The site on this Pseudomonas PAAR motif-containing protein poses a mixed chemical problem: a binder must cover hydrophobic side chains, satisfy an exposed strand edge and accommodate the charged residues around them. Every structure and binding verdict here comes from computation, and none from experiment.

Target: MKGSQQAPYTNEASSELLSTLDKSPFTDRQLAEFSEEAVALIRQQQVHRKAHPAVAIFRLATDGSETRDGGVIQQGTTPLEITLENGQCVRVARVGDCAKYPDGSTAQIMTGAGQDNDHLALVGSLLSNGDQIINTPQAIGMFVLHDGISMKDDFLPVVEG

Starting minibinder: MRTVRLSEDFRFDDEEEVEEFIDALRDAGFDLDPDEIRRNANQYVAIFKIDFPNFLIAFLARR

This is the structural model for those sequences.
Amino acid sequence: MKGSQQAPYTNEASSELLSTLDKSPFTDRQLAEFSEEAVALIRQQQVHRKAHPAVAIFRLATDGSETRDGGVIQQGTTPLEITLENGQCVRVARVGDCAKYPDGSTAQIMTGAGQDNDHLALVGSLLSNGDQIINTPQAIGMFVLHDGISMKDDFLPVVEG
Amino acid sequence: MRTVRLSEDFRFDDEEEVEEFIDALRDAGFDLDPDEIRRNANQYVAIFKIDFPNFLIAFLARR
């Protein structure tokens, strides 16, 4: 998968990024301000993350995500928008939303995060013409795969020809 | 359809959103006191962005 100036983010995950996903971001000062119940949840999740560290990410595809064969996702239909670093908002797409190509043709997104996740489109989603979403303009919306915990069968399923 | 925006500093600013979050947590089997979440909603958003990002993303997208 390949980043670009307009959509620089992919599913590539360095060891540094993955280790960040496994760490609590809270300082001791912040933890002291949290309720006992919140701190207990954080501690429980630290134990869980040590047993099941992050091994992969799947970023949400949005308006402006690009496809391998030159399409661009447009007019996403989910209620979810993501605010970019420059202040612009992009709408998350889902299965059934379209890529638009320079020749004016379109293709539909066919795979995504699955039914339990409202069929959200992802970097890696397949299109009806055999194309694939390869990047996204946003960094913060993602699904995380943890070692030893499977995604459901309809999460980015293999589409057989 | 009600638009929901996710950002680095996302927080609930509507009591109805907090109640929807509480309902979603209960449905997913989290054993958390609703009054605790009401008092500390933004702490729980911060926790969930890090510890339960898959749940938070799915929750926000359903609305």
């Amino acid at each position: 998968m390949k980043g670009s100036q307009q959509a620089p983010y992919t599913n590539e995950a360095s060891s540094e990024l993955l280790s960040t996903l496994d760490k609590s971001p809270f300082t001791d000062r912040q933890l002291a301000e949290f309720s006992e119940e919140a701190v207990a949840l954080i501690r429980q999740q630290q134990v869980h993350r040590k047993a099941h560290p992050a091994v992969a990410i799947f970023r949400l595809a949005t308006d402006g995500s690009e496809t391998r064969d030159g399409g661009v996702i447009q007019q996403g239909t989910t209620p979810l928008e993501i605010t970019l670093e420059n202040g612009q908002c992009v709408r998350v797409a889902r299965v059934g939303d379209c890529a638009k190509y320079p020749d004016g043709s379109t293709a539909q997104i066919m795979t995504g995060a699955g039914q339990d996740n409202d069929h959200l489109a992802l970097v890696g989603s397949l299109l009806s013409n055999g194309d694939q979403i390869i990047n996204t303009p946003q960094a913060i919306g993602m699904f995380v795969l943890h070692d030893g915990i499977s995604m459901k069968d309809d999460f980015l399923p293999v589409v057989e020809g | 359809m009600r638009t929901v925006r996710l950002s680095e500093d996302f927080r609930f600013d509507d009591e109805e959103e907090v109640e929807e979050f509480i309902d979603a947590l209960r449905d997913a089997g989290f054993d958390l006191d609703p009054d605790e979440i009401r008092r500390n909603a933004n702490q729980y958003v911060a926790i969930f962005k890090i510890d339960f990002p898959n749940f938070l993303i799915a929750f926000l997208a359903r609305r």

The binder's N-terminal loop pairs with the target backbone around Glu81. Its helix 2 lies against target Phe26, Ala38, Leu41 and Ile42, and helix 3 against target Gly141 and Phe143. Each step mutates the reference, meaning the best binder design so far.

## Step 1: Positions 40 and 50

In helix 2, Asn40 to Thr changes a residue that grazes target Ser35, and Ile50 to Asn one that rests on target Pro25. Predicted affinity is essentially unchanged, so the starting design remains the reference. Thr40 makes no lasting contact and Asn50 still meets the proline, which suggests that this contact tolerates a polar side chain.

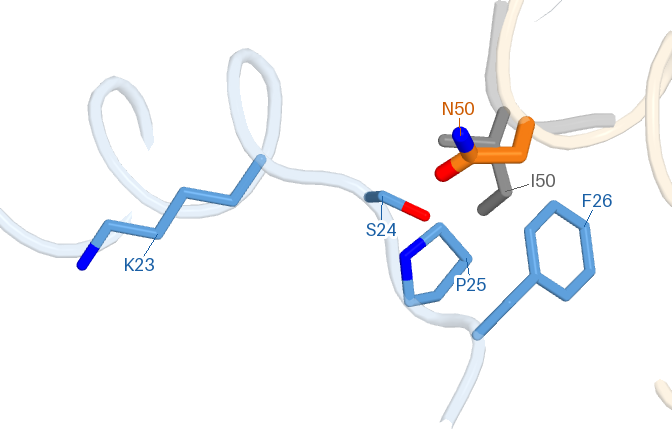
Ile50 to Asn, with the old side chain gray, the new one orange, and target Lys23, Ser24, Pro25 and Phe26 blue. Here and below, any dashes link polar atoms that lie close in one sampled model; the text counts only contacts that most of the models share.

## Step 2: Positions 6 and 40

Leu6 to Ala shortens a loop residue whose backbone pairs with target Glu81 and Thr83, while Asn40 to Gln lengthens the amide near target Ser35. Predicted affinity decreases, and both are dropped. The variant cannot be placed reliably; perhaps leucine's bulk helps hold the paired backbone in position.

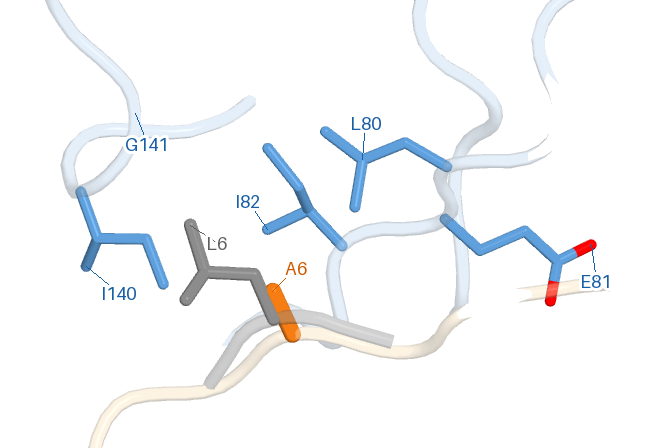
Leu6 to Ala beside target Leu80, Glu81, Ile82 and Ile140.

## Step 3: Positions 36 and 51

Two helix 2 acids change, Glu36 to Asp and Asp51 to Ser. Glu36 hydrogen-bonds to target Ser35 and presses against target Glu37; Asp51 touches target Gln45 and forms a salt bridge with target Arg49. The variant is expected to be a stronger binder and becomes the reference.

Asp36 keeps the hydrogen bond and, though still near target Glu37, no longer presses on it, which may ease repulsion. Ser51 trades the salt bridge for a backbone hydrogen bond, and binder Leu32 and Asp33 gain contacts with target Glu37. Either mutation could be responsible.

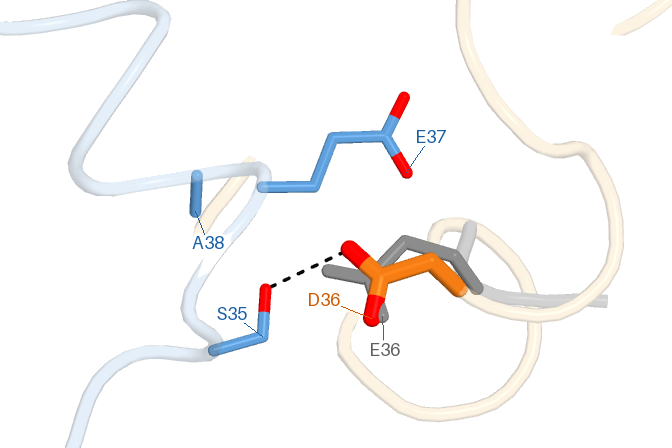
Glu36 to Asp beside target Ser35, Glu37 and Ala38.

## Step 4: Positions 51 and 62

Ser51 to Asn alters the contact with target Gln45 and Arg49, and Arg62 to Lys, in helix 3, the contact with target Asp118. Predicted affinity decreases sharply, so the reference stands. Asn51 adds a hydrogen bond to target Gln46 and Lys62 a salt bridge to the aspartate, so the contacts do not explain the loss.

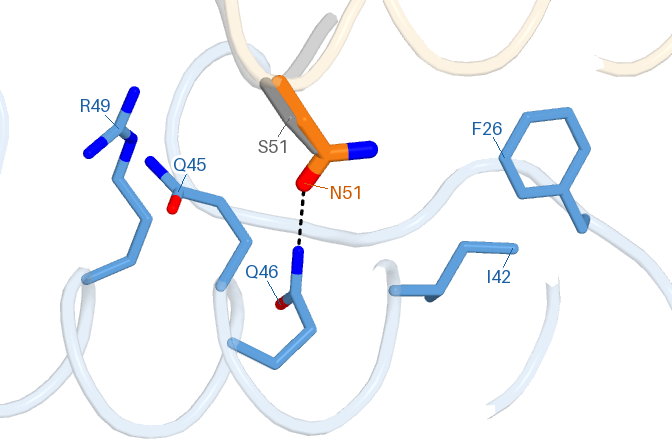
Ser51 to Asn near target Gln45, Gln46 and Arg49.

## Step 5: Positions 3 and 58

Thr3 to Ile replaces a loop residue that touches target Glu81 and hydrogen-bonds to target Arg91. Ala58 to Pro sits in helix 3, against target Asn117. A much weaker binder is expected, and neither is kept. No dependable pose emerges, but proline lacks the amide hydrogen a helix needs and plausibly distorts this one.

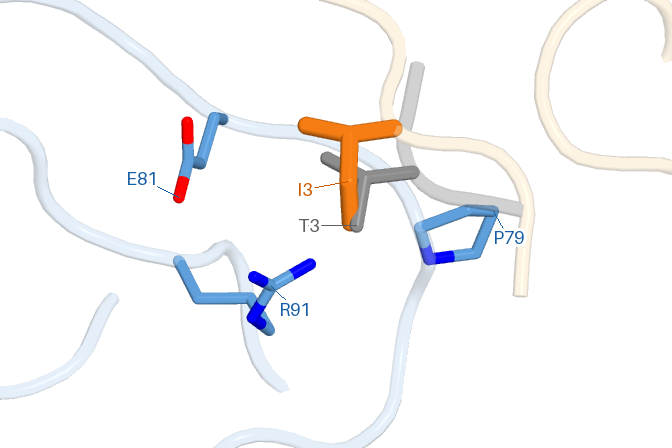
Thr3 to Ile beside target Pro79, Glu81 and Arg91.

## Step 6: Positions 7 and 32

Two loop residues grow, Ser7 to Leu and Leu32 to Trp. The serine skims target Thr83 and Ile140, while the leucine lies on target Glu37 and Leu41. Predicted affinity decreases greatly, and the pair is discarded. The binding geometry is uncertain, so crowding by either larger side chain is only a guess.

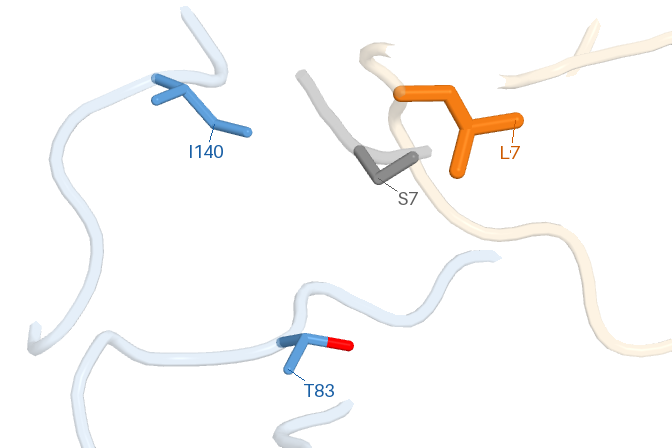
Ser7 to Leu near target Thr83 and Ile140.

## Step 7: Positions 3 and 32

Thr3 to Met removes the hydroxyl beside target Arg91, and Leu32 to Arg puts a charge where leucine meets target Glu37 and Leu41. This design is expected to be a weaker binder and is set aside. Met3 lies along target Pro79, Glu81 and Arg91. Arg32 hydrogen-bonds to target Gln44, while binder Asp36 now presses on target Glu37. None of these changes clearly accounts for the result.

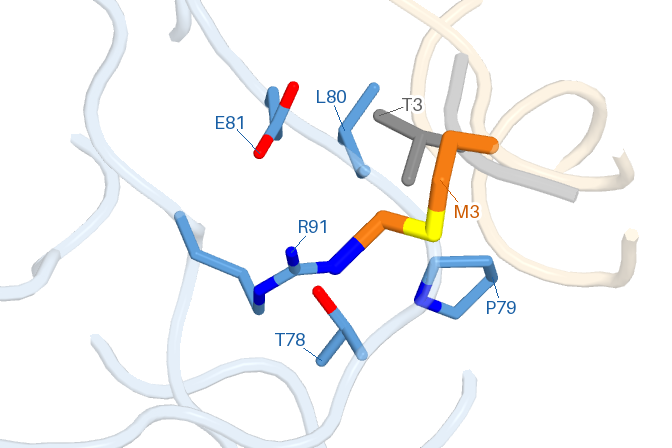
Thr3 to Met among target Thr78, Pro79, Glu81 and Arg91.

## Step 8: Positions 40 and 51

Asn40 to Leu and Ser51 to Ala strip polar groups from helix 2, the first near target Ser35, the second against target Gln45 and Arg49. A large decrease in predicted affinity leaves the reference unchanged. There is no trustworthy complex to inspect, though one or both positions may prefer a polar side chain.

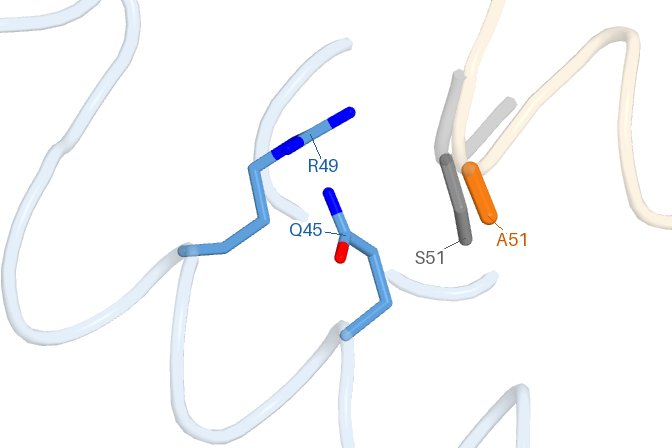
Ser51 to Ala beside target Gln45 and Arg49.

## Step 9: Positions 49 and 53

Lys49 to Phe changes a helix 2 residue with no stable target partner, and Pro53 to Arg a helix 3 residue touching target Val144. Predicted affinity increases, and both are carried forward.

Phe49 now covers target Ile140, while Arg53 hydrogen-bonds to that residue's backbone and leans on target Met142. Binder Ile57 also gains packing against target Gly141 and Met142. Together the mutations seem to fit this stretch better, engaging both its greasy side chains and its polar backbone.

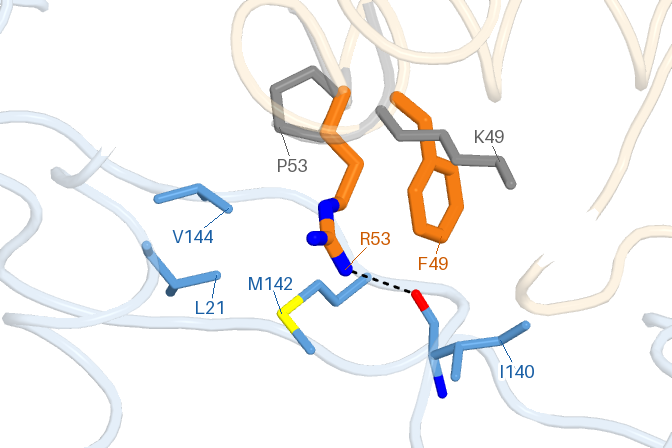
Pro53 to Arg and Lys49 to Phe near target Leu21, Ile140, Met142 and Val144.

## Step 10: Positions 48 and 57

Phe48 to Tyr extends a helix 2 ring that brushes target Leu41. Ile57 to Met replaces a side chain nestled among target Leu60, Gly141, Met142 and Phe143. The result is expected to be a far weaker binder and is not retained. Tyr48 packs against target Leu41, but Met57 loses target Leu60 and Met142, suggesting that branched isoleucine fills this hollow better.

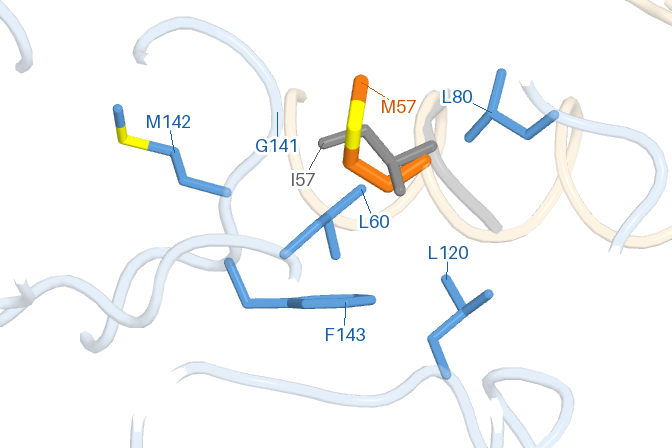
Ile57 to Met among target Leu60, Gly141, Met142 and Phe143.

## Step 11: Positions 43, 49 and 51

Helix 2 takes Gln43 to Glu, Phe49 to Leu and Ser51 to Gln. Gln43 hydrogen-bonds to the target backbone at Glu33 and Ser35, Phe49 covers target Ile140, and Ser51 meets target Gln45 and Arg49. Predicted affinity holds about level, and the reference stays. Glu43 loses those hydrogen bonds and Leu49 loses its partner, but Gln51 reaches target Ile42, possibly compensating.

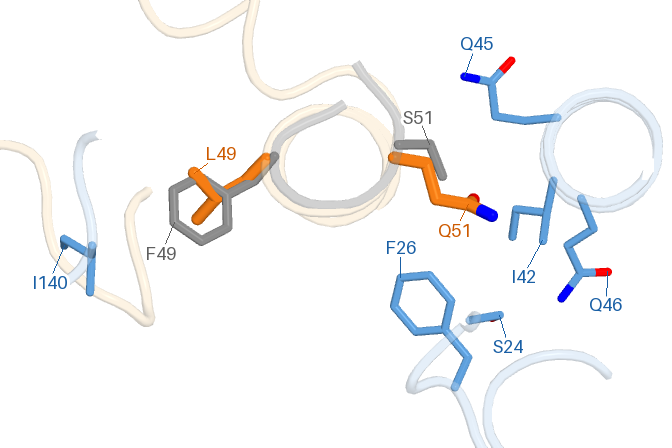
Ser51 to Gln and Phe49 to Leu with target Phe26, Ile42, Gln45 and Ile140.

## Step 12: Positions 31 and 60

Asp31 to Asn neutralizes a loop residue just within reach of target Glu37; Leu60 to Ile reshapes a helix 3 residue grazing target Pro79 and Leu80. Predicted affinity decreases steeply, and neither survives. Ile60 settles against target Leu80 while binder Val4 loses it, so the helix may be displacing the N-terminal loop.

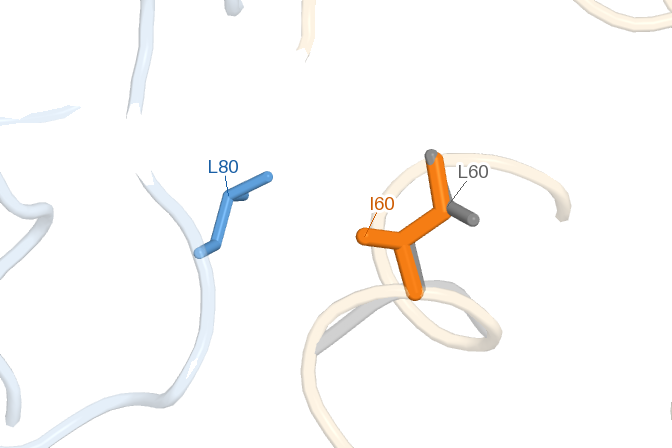
Leu60 to Ile beside target Leu80.

## Step 13: Positions 32 and 50

Leu32 to Arg returns beside target Glu37 and Leu41, now with Ile50 to Val, which trims a residue touching target Pro25 and Phe26. With little change in predicted affinity, the reference is retained. Arg32 again finds target Gln44, and Val50 keeps only the proline contact. Arginine therefore appears tolerable, at least in this background.

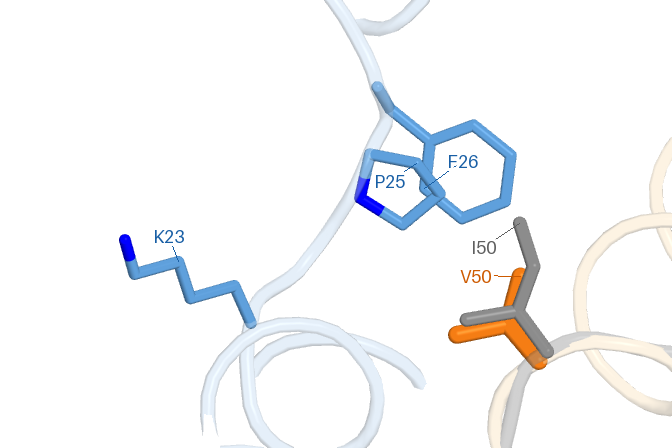
Ile50 to Val near target Lys23, Pro25 and Phe26.

## Step 14: Positions 3, 8 and 63

The terminal loops receive Thr3 to Ile, Glu8 to Pro and Arg63 to Ser. Thr3 contacts target Glu81 and Arg91, Glu8 rests on target Ile140, and Arg63 skims target Pro79. This combination is expected to be a stronger binder, making it the new reference.

Ile3 gives up the hydrogen bond to target Arg91 but adds packing on target Pro79, and binder Ala61 reaches target Leu80. Pro8 and Ser63 make only glancing contact. Added nonpolar packing may help, though no mutation is isolated. The result also points to Pro58 as the likelier problem in step 5.

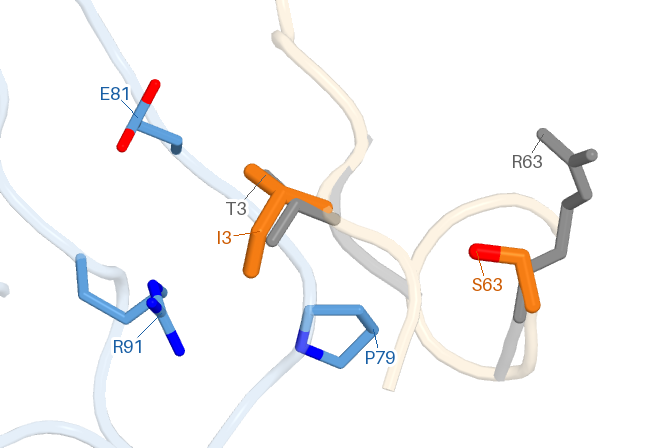
Thr3 to Ile and Arg63 to Ser near target Pro79, Glu81 and Arg91.

## Step 15: Positions 33 and 61

Asp33 to His removes a loop charge next to target Glu37, with which it shares a backbone hydrogen bond. Ala61 to Tyr enlarges a helix 3 residue facing target Leu80 and Leu120. Predicted affinity decreases markedly, and both are rejected. The variant has no reliable placement; a tyrosine ring probably cannot fit where a methyl group sits.

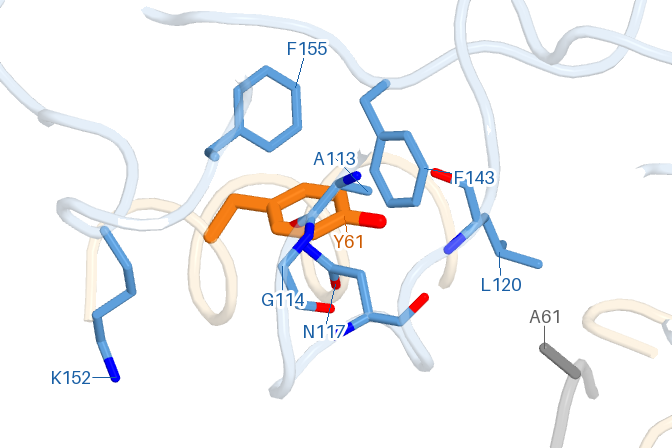
Ala61 to Tyr, laid onto the earlier design's pose, among target Asn117, Leu120, Phe143 and Phe155.

## Step 16: Positions 50 and 56

Ile50 to His changes the contact with target Pro25 and Phe26, and Leu56 to Phe a helix 3 residue with no persistent target contact. Predicted affinity increases, and both are kept. His50 stays on the proline and hydrogen-bonds to the backbone of target Lys23, which isoleucine's side chain cannot do. Phe56 still lacks a steady target partner, but could contribute through packing within the binder.

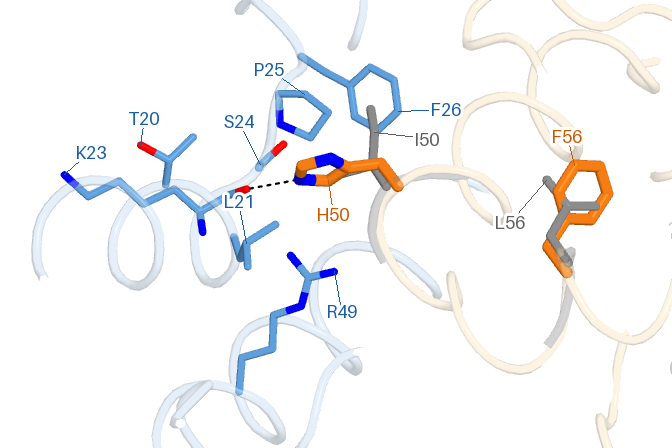
Ile50 to His and Leu56 to Phe with target Lys23, Ser24, Pro25 and Phe26.

## What the target wants

The best design combines steps 3, 9, 14 and 16 and is expected to be a much stronger binder than the start.

Final minibinder: MRIVRLSPDFRFDDEEEVEEFIDALRDAGFDLDPDDIRRNANQYVAIFFHSFRNFFIAFLARS

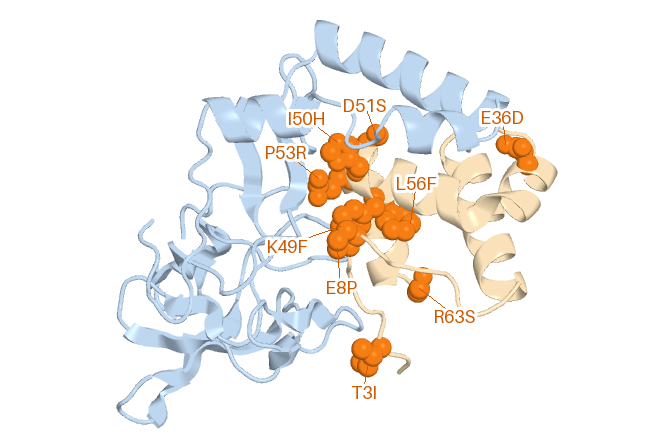
The final complex, with the target pale blue, the binder pale orange and side chains that differ from the start as orange spheres.

The predictions favor a binder that pairs the backbone of Val4 and Leu6 with the target's strand edge, with Ile3 packed alongside. Helix 2 carries a hydrophobic face, with Tyr44, Ile47 and neighboring Phe52 around target Leu41. Helix 3 does best with branched Ile57 against target Gly141 to Phe143, leucine at 60, and small alanines at 58 and 61.

At the rim, they favor short Asp36 beside target Glu37, small polar Ser51, a residue at 50 that both packs and hydrogen-bonds, and Phe49 with Arg53 near target Ile140 and Met142. These preferences come from grouped mutations, so individual credit remains uncertain.

The same caution applies to what they disfavor: proline at 58, large rings at 32 or 61, added bulk at 7, a truncated Leu6, and nonpolar residues at 40 and 51 together. Even conservative swaps in helix 3 accompany large predicted losses, and an extra salt bridge or hydrogen bond does not guarantee higher predicted affinity.